Engineer: The residue that stands out at this site is a tryptophan on a strand of the target, with two aspartates also in the site. What are the two proteins?

Analyst: The target is a DUF2750 domain-containing protein from Microbulbifer agarilyticus, possibly one domain of it. The binder is a nanobody, a single antibody domain.

Target: MDDTPEEAQQRHLLFMQHLIEHGVAWALHNGEGLANWQTGDGDLLLPLWSSCNAAESALANFEGYEPIQIGKKDLLDQVLPAAESHGMWIGTNLNSSLAGLDVPAAYLKEVVSSGRSS
Starting nanobody: QVQLVESGGSLVQPGGSLRLSCAASGRTSRVKIMGWFRQAPGKEREFVAAISLSGGTTNYADSAKGRFTLSRDNTKNTVYLQMNSLKPDDTAVYYCAAGSEGVYPYNELIYFYWGQGTQVTVSS

Predicted starting complex, target first:
Amino acid sequence: MDDTPEEAQQRHLLFMQHLIEHGVAWALHNGEGLANWQTGDGDLLLPLWSSCNAAESALANFEGYEPIQIGKKDLLDQVLPAAESHGMWIGTNLNSSLAGLDVPAAYLKEVVSSGRSS
Amino acid sequence: QVQLVESGGSLVQPGGSLRLSCAASGRTSRVKIMGWFRQAPGKEREFVAAISLSGGTTNYADSAKGRFTLSRDNTKNTVYLQMNSLKPDDTAVYYCAAGSEGVYPYNELIYFYWGQGTQVTVSS
């Protein structure tokens, strides 16, 4: 099931507003690492969500994964720097079909550290 | 990784014109929109204009309509903001921004690359 541009942008804005306000995100984790994949254009994509429920909506796509909350310290010290070093893109509040907008990991690292979009 | 470099900001008299340029370099394949925001002293940054890189559709803030024209060159790595009939209220730092194409191009949260800004001063 495809996504509409309006719905994707609304979920993206909710993610960004939540990230700026709270500095936390949800991911899917299987005990070895966070869910991620290579897109058709060759980029690595790491999905993050603003809530547990949003992350749970995507669970059917990932066998053996569970939601995990990533706090501000872990985002800044570990998750986003590692994603940046691999040139990863972050999917922001992707829907149950993994459709939605994405942004560079470096951009999110900057947002979390400064508390603003730029 | 994309870098945006603005140029063309200057001091001009009311009624005058300026043309701002923004050159994008680096991996631009995922950039779908480019635009301009501005920030006057003591005010929040505000949307000025944006152009979709896929269809060429332009959007303008009400304060810019009829006076400013956004265009891009044939290479599609550079955008220009032609500013005519400038007023003192147009005095601001003008920032180039690039990001995801979206329904609401005026929301700065869809732009994930930003330039350093170029100063425009309109003063008699």

Residues are counted straight along each chain, not by an antibody scheme. The tryptophan is W89 and the aspartates are D43 and D102. In the starting model, the binder's R30, in CDR1, forms salt bridges with both aspartates and lies against W89, while R27 also pairs with D43. Most other contacts come from CDR3, whose F112 covers W89, V103, P104 and Y107 of the target. All of this is modelled: the structures and the verdicts that follow are predictions, and nothing has been measured.

Engineer: Start with L109R and F112S, both in CDR3. Does this mutant outperform the working design at binding?

Analyst: No, it is predicted to underperform by a wide margin, so the working design stays. L109 had set its side chain against the target's L13, M16 and S117, with its backbone hydrogen-bonded to H12, and F112 had covered the W89 patch. With both changes, the model finds no placement it trusts, so there are no new contacts to read. A likely reason is that a charge and a small polar group replace two greasy side chains, though the pair can't be split.

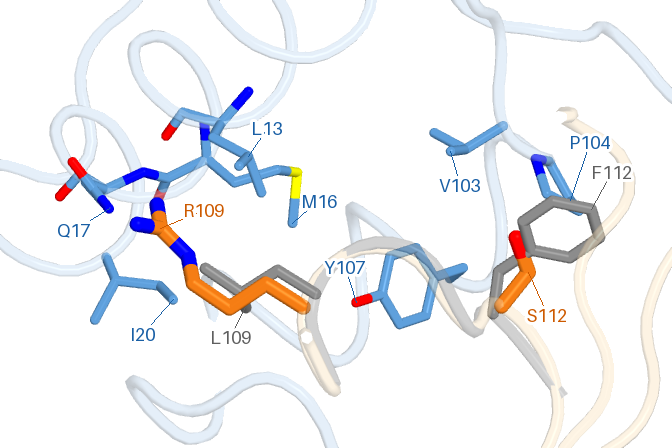
L109R and F112S on the earlier design's pose, with old side chains gray, new ones orange and target residues in blue, among them L13, M16, V103, P104 and Y107. Here and below, any dashes link polar atoms that lie close in one sampled model; some don't hold up in repeat predictions, and the text doesn't count them.

Engineer: Next, T57S in CDR2 with P105I in CDR3. Would this mutant outcompete the working design for the target?

Analyst: Plausibly not; the prediction has them evenly matched, and the working design is kept. Neither position has a lasting target contact before or after. Around them, S100 and the backbone of E101 gain hydrogen bonds to Q9, and Y104 reaches Q10, while V103 leaves P5 and N107 leaves L13. Those gains and losses may roughly cancel.

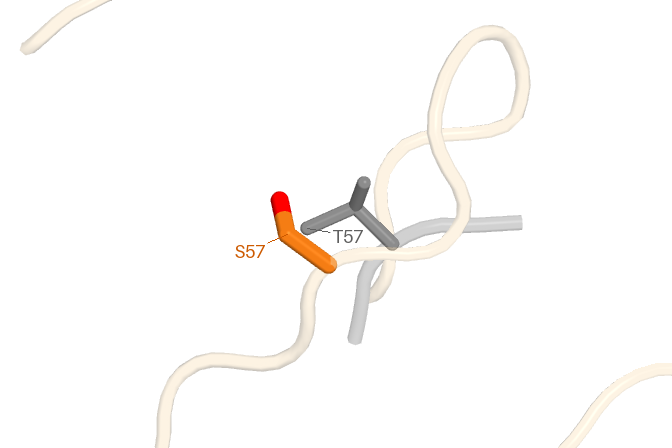
Close-up of T57S, with no target residue near enough to be drawn.

Engineer: Then Y104L and Y111F, two tyrosines of CDR3. Is this a gain-of-affinity pair?

Analyst: Yes, predicted affinity improves, and this mutant becomes the working design. It isn't obvious from the changed residues themselves. Y104 had touched Q9 with both side chain and backbone, and L104 has no lasting contact. Position 111 only grazes the target's Y107 either way. Elsewhere, S100 now hydrogen-bonds to the backbone of D102, and the binder's V103 rests on Q9. Those may help, but the contacts don't say which change matters.

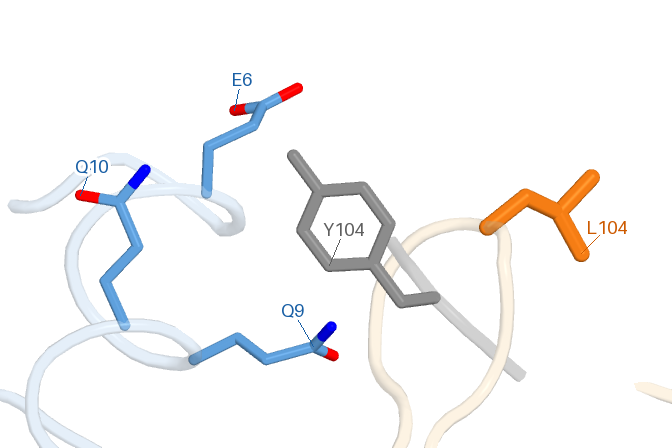
Close-up of Y104L, with the target's E6, Q9 and Q10 drawn.

Engineer: On that new background, S100N and F112Y, again in CDR3. Does the mutant outperform the working design?

Analyst: Yes, it is predicted to outperform, and it is carried forward. Both residues keep their partners: N100 stays against L101 and still hydrogen-bonds to the backbone of D102, and Y112 covers the same W89, V103, P104 and Y107. What is new lies nearby, where E108 hydrogen-bonds to S117 and L109 also touches S117. Asparagine and tyrosine perhaps suit these spots because each keeps the old contacts while adding polar character, but the two changes arrived together.

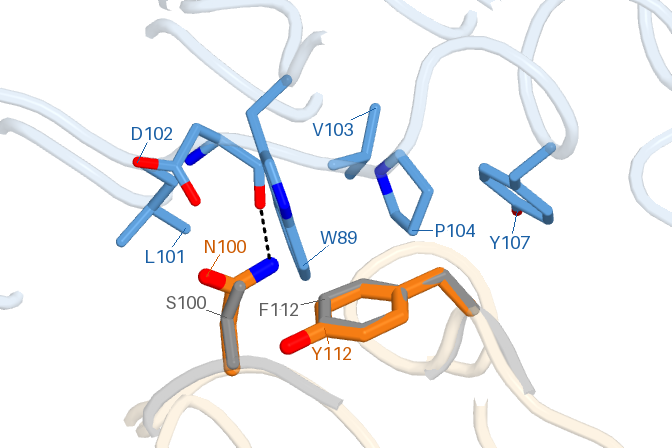
Close-up of S100N and F112Y, with the target's W89, L101, D102, V103, P104 and Y107 drawn.

Engineer: Now N100F and L109N. Would this mutant outcompete the working design?

Analyst: No, plausibly it would lose, and the predicted gap is large. The working design stands. F100 gains contact with H12 and the target's V103 but gives up the hydrogen bond to D102's backbone. N109 keeps its backbone bond to H12 and its contact with M16, but leaves L13 and S117. The likely cost is a lost polar contact at one position and lost greasy contact at the other, in unknown shares.

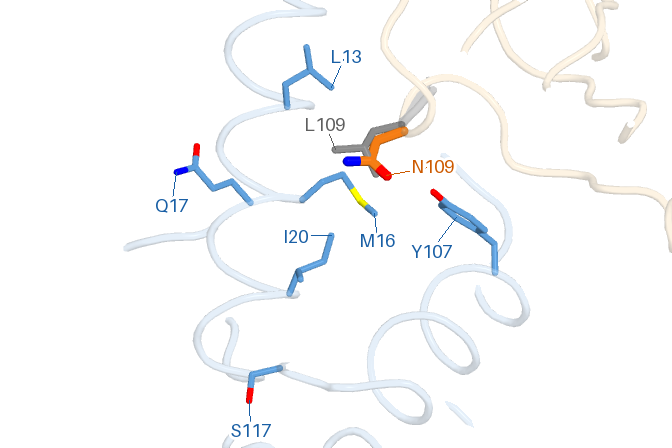
Close-up of L109N, with target residues including L13, M16, I20 and S117 drawn.

Engineer: P105I comes back, this time with N107D. Is that a gain-of-affinity pair?

Analyst: No, it sharply reduces predicted affinity, and the working design is unchanged. The contacts don't explain why. P105 had only grazed Q9, whereas I105 makes a backbone hydrogen bond to it, and D107 rests on L13 just as N107 did. P105I looked neutral beside T57S on the original background, so either the background or the new partner may matter.

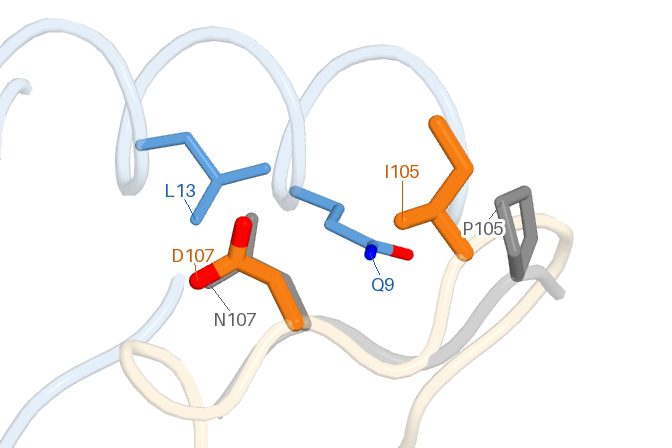
Close-up of P105I and N107D, with the target's Q9 and L13 drawn.

Engineer: G102R and L109F, both in CDR3. Does this mutant outperform the working design?

Analyst: No, it is predicted to underperform badly, and it is set aside. G102 had merely brushed Q9, while L109 held H12, L13, M16 and S117. The model no longer settles on a way to dock the pair, so neither new side chain can be assessed. Swapping glycine, which has no side chain, for a long charged one may be hard for the loop to absorb, but L109F could share the blame.

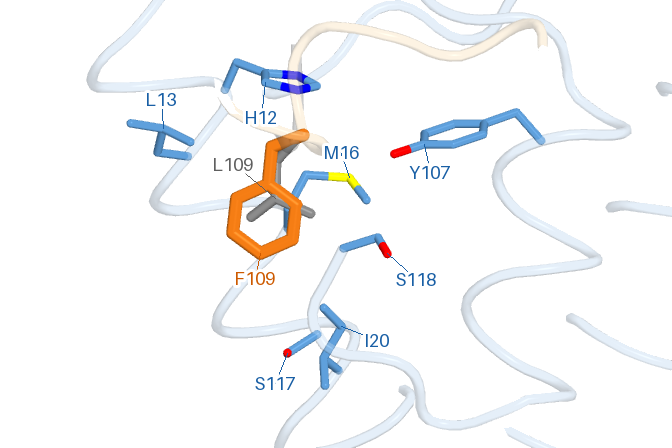
Close-up of L109F, with target residues including H12, L13, M16 and S117 drawn.

Engineer: I33E in CDR1, together with N107D in CDR3. Would this mutant outcompete the working design?

Analyst: Yes, plausibly it would, and it becomes the new working design. Position 33 has no lasting target contact before or after, and D107 keeps N107's place on L13. Nearby, the backbone of P105 gains a hydrogen bond to Q9 and I110 reaches H12, while V103 moves off Q9. Those small gains may contribute, but they don't show which change is responsible. N107D has now appeared in one losing pair and one winning pair.

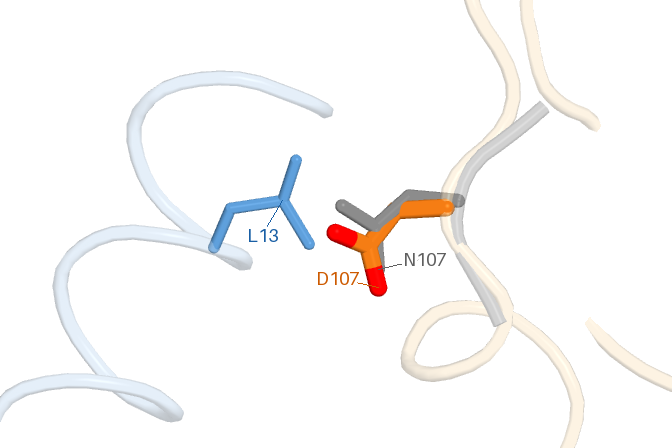
Close-up of N107D, with the target's L13 drawn.

Engineer: D107N, which undoes one of those changes, alongside L109W. Is this a gain-of-affinity pair?

Analyst: No, predicted affinity is unchanged, so the working design stays. N107 still rests on L13. L109 had been against M16 and I20; W109 keeps both, adds L13 and Q17, and retains the backbone bond to H12. Meanwhile I110 loses H12. The larger aromatic surface touches more of the target, yet brings no predicted benefit in this pair.

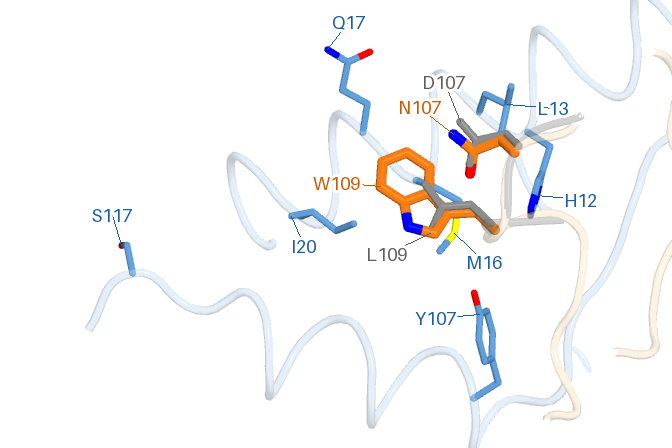
Close-up of D107N and L109W, with target residues including L13, M16, Q17 and I20 drawn.

Engineer: L109Q and I110L, neighbors in CDR3. Does this mutant outperform the working design?

Analyst: No, the two are predicted to perform alike, and the working design is kept. Q109 holds M16 and the backbone bond to H12 but leaves I20. L110 stays on Q9 but leaves H12, and the binder's V103 comes away from P5. Leucine is as greasy as isoleucine, which may be why position 110 takes the swap. The even result despite lost contacts is otherwise unexplained.

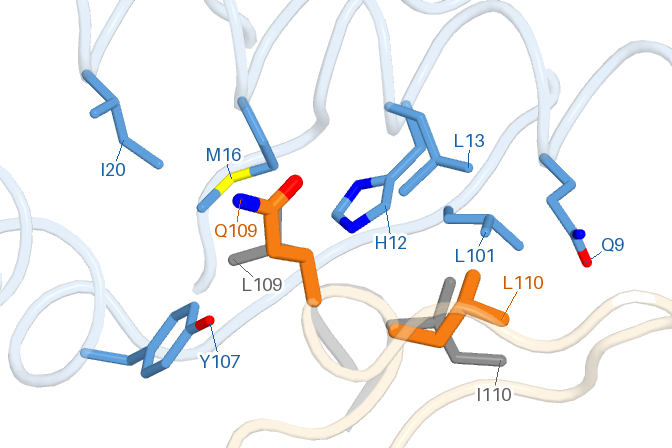
Close-up of L109Q and I110L, with target residues including Q9, H12, M16 and I20 drawn.

Engineer: V103S and Y112F, both on the binder. Would this mutant outcompete the working design?

Analyst: No, plausibly it would lose, by a clear predicted margin. The working design remains. V103 had rested on P5 and E6; S103 loses both and keeps only its backbone bond to Q9. F112 covers the same four residues as Y112. The simplest inference is that serine is too small and polar to replace valine's greasy contact, although Y112F may add to the loss.

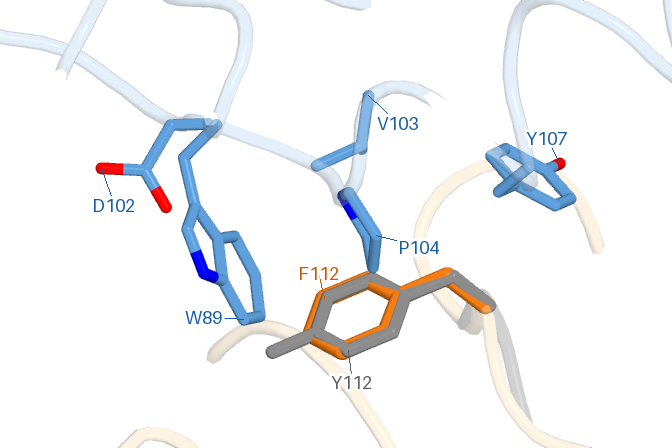
Close-up of Y112F, with the target's W89, D102, V103, P104 and Y107 drawn.

Engineer: N100R and D107A. Is this a gain-of-affinity pair?

Analyst: No, it greatly reduces predicted affinity, and the working design carries on. N100 had bonded to D102's backbone and sat on L101, and D107 had rested on L13. The model can't place the mutant with any confidence, so the fate of those contacts is unknown. Arginine's bulk and charge may not suit a spot held by a compact asparagine, but D107A is an equally open suspect.

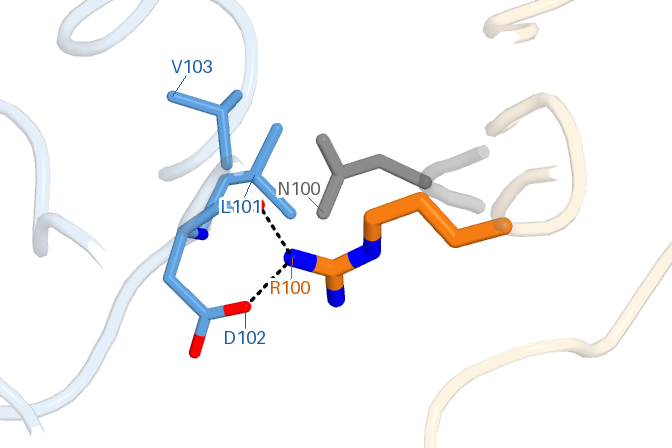
Close-up of N100R, with the target's L101, D102 and V103 drawn.

Engineer: R30M in CDR1 with Y112W in CDR3. Does the mutant outperform the working design?

Analyst: No, it is predicted to underperform, so nothing is carried forward. M30 stays on W89 and adds P104, but both of R30's salt bridges vanish. K32 recovers one with D102, leaving R30's link to D43 unreplaced. W112 covers the same four residues as Y112, while Y113 leaves P104. Losing arginine's positive charge beside two aspartates is the likeliest cause, with Y112W a possible contributor.

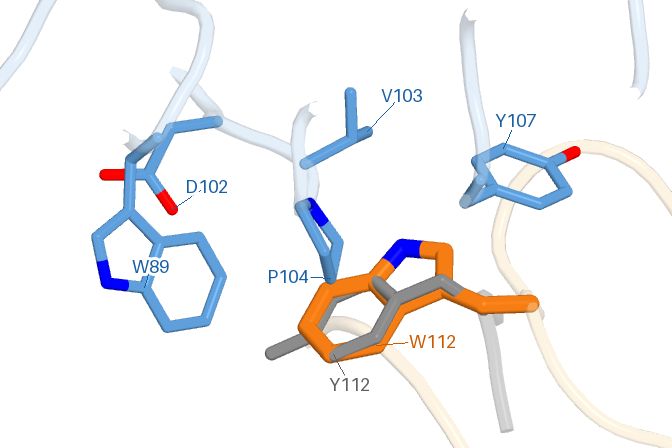
Close-up of Y112W, with the target's W89, D102, V103, P104 and Y107 drawn.

Engineer: G102R again, now with F111Y. Would this mutant outcompete the working design?

Analyst: No, plausibly it would lose heavily, and the working design stands. Both residues only skim the target before and after, 102 at Q9 and 111 at Y107. The visible losses are P105's backbone bond to Q9 and I110's contact with H12. A bulky charge in place of glycine may disturb the loop around it. This is the second poor pairing for G102R, though F111Y is untested alone.

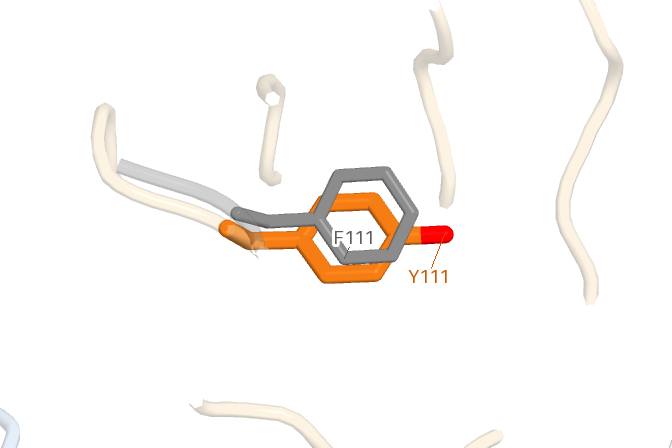
Close-up of F111Y, with no target residue near enough to be drawn.

Engineer: N100P and Y112F. Is this a gain-of-affinity pair?

Analyst: No, it reduces predicted affinity, and the working design is unchanged. P100 still rests on L101 but loses the hydrogen bond to D102's backbone, which proline's side chain can't make. F112 again matches Y112's contacts. Elsewhere, F111's backbone bonds to Y107, while V103 leaves P5 and I110 leaves H12. The missing polar contact at position 100 is a reasonable explanation, but not an isolated one.

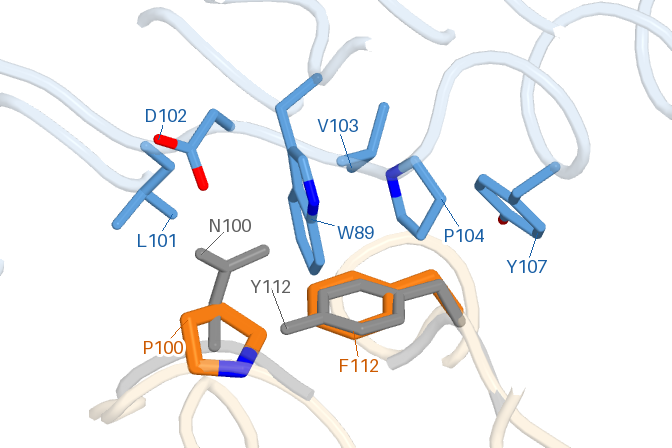
Close-up of N100P and Y112F, with target residues including W89, L101, D102 and P104 drawn.

Engineer: R30S and F111M. Does this mutant outperform the working design?

Analyst: No, it is predicted to underperform, and the working design stays. S30 still touches W89, but the salt bridges to D43 and D102 are gone, since serine carries no charge. M111 grazes Y107 much as F111 did, and I110 loses H12. The lost charge pairing is the clearest candidate, with F111M not ruled out.

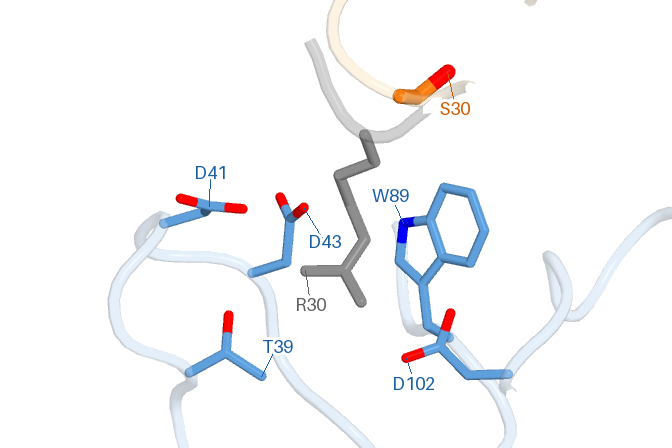
Close-up of R30S, with the target's T39, D41, D43, W89 and D102 drawn.

Engineer: I110T and F111R. Would this mutant outcompete the working design?

Analyst: No, plausibly it would lose by a wide margin, and the working design is kept. I110 had rested on Q9 and H12, and F111 had only skimmed Y107. No trustworthy pose emerges for the mutant. Giving up two greasy side chains for a polar one and a charged one is a plausible cause, with the shares unknown.

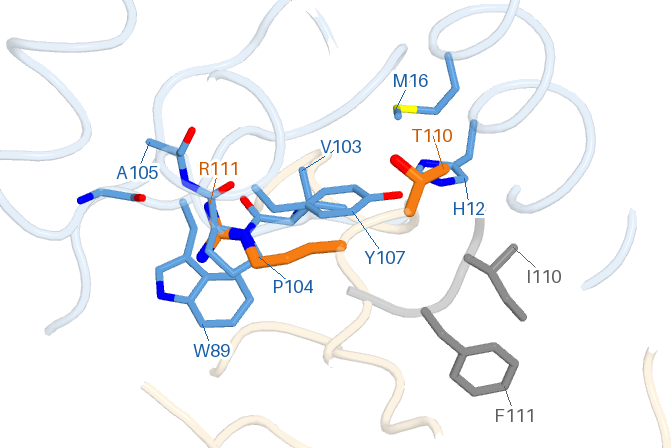
I110T and F111R on the earlier design's pose, with target residues including H12, M16, W89, P104 and Y107 drawn.

Engineer: Which design finishes best?

Analyst: The one that took on I33E and N107D. It also carries S100N, Y104L, Y111F and F112Y, and is predicted to be far better than the start.

Final nanobody: QVQLVESGGSLVQPGGSLRLSCAASGRTSRVKEMGWFRQAPGKEREFVAAISLSGGTTNYADSAKGRFTLSRDNTKNTVYLQMNSLKPDDTAVYYCAAGNEGVLPYDELIFYYWGQGTQVTVSS

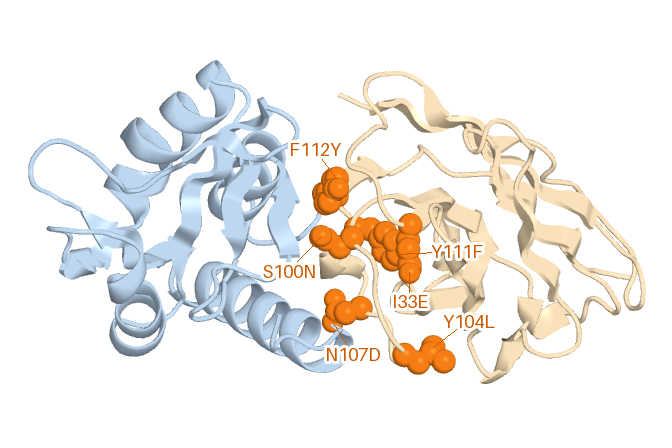
The whole final complex, with the target pale blue, the binder pale orange, and the side chains that differ from the start as orange spheres.

Engineer: So what does this target want from a binder?

Analyst: The predictions favor positive charge facing D43 and D102. R30 supplies it while also covering W89, and both pairs that replaced it fared worse. Next to that, position 100 favors a compact polar side chain that can bond to D102's backbone. Phenylalanine, arginine and proline all came in losing pairs there.

The patch of W89, V103, P104 and Y107 favors an aromatic at 112. Tyrosine is the one carried forward; phenylalanine and tryptophan make the same contacts but appeared only in losing pairs once tyrosine was in place. Along the helices, V103 gives P5 and E6 a greasy partner that serine doesn't, and position 110 seems to accept isoleucine or leucine.

Position 109 allows no simple rule: tryptophan and glutamine came in even pairs, while arginine, asparagine and phenylalanine came in poor ones. Position 107 is also unsettled, since aspartate both won and lost depending on its partner.

The advice is to avoid arginine at G102, which did very badly in two different pairs, and to leave F111 alone, since tyrosine, methionine and arginine there all sat in losing mutants. Almost every change was tried alongside another, so these are leanings to test one change at a time.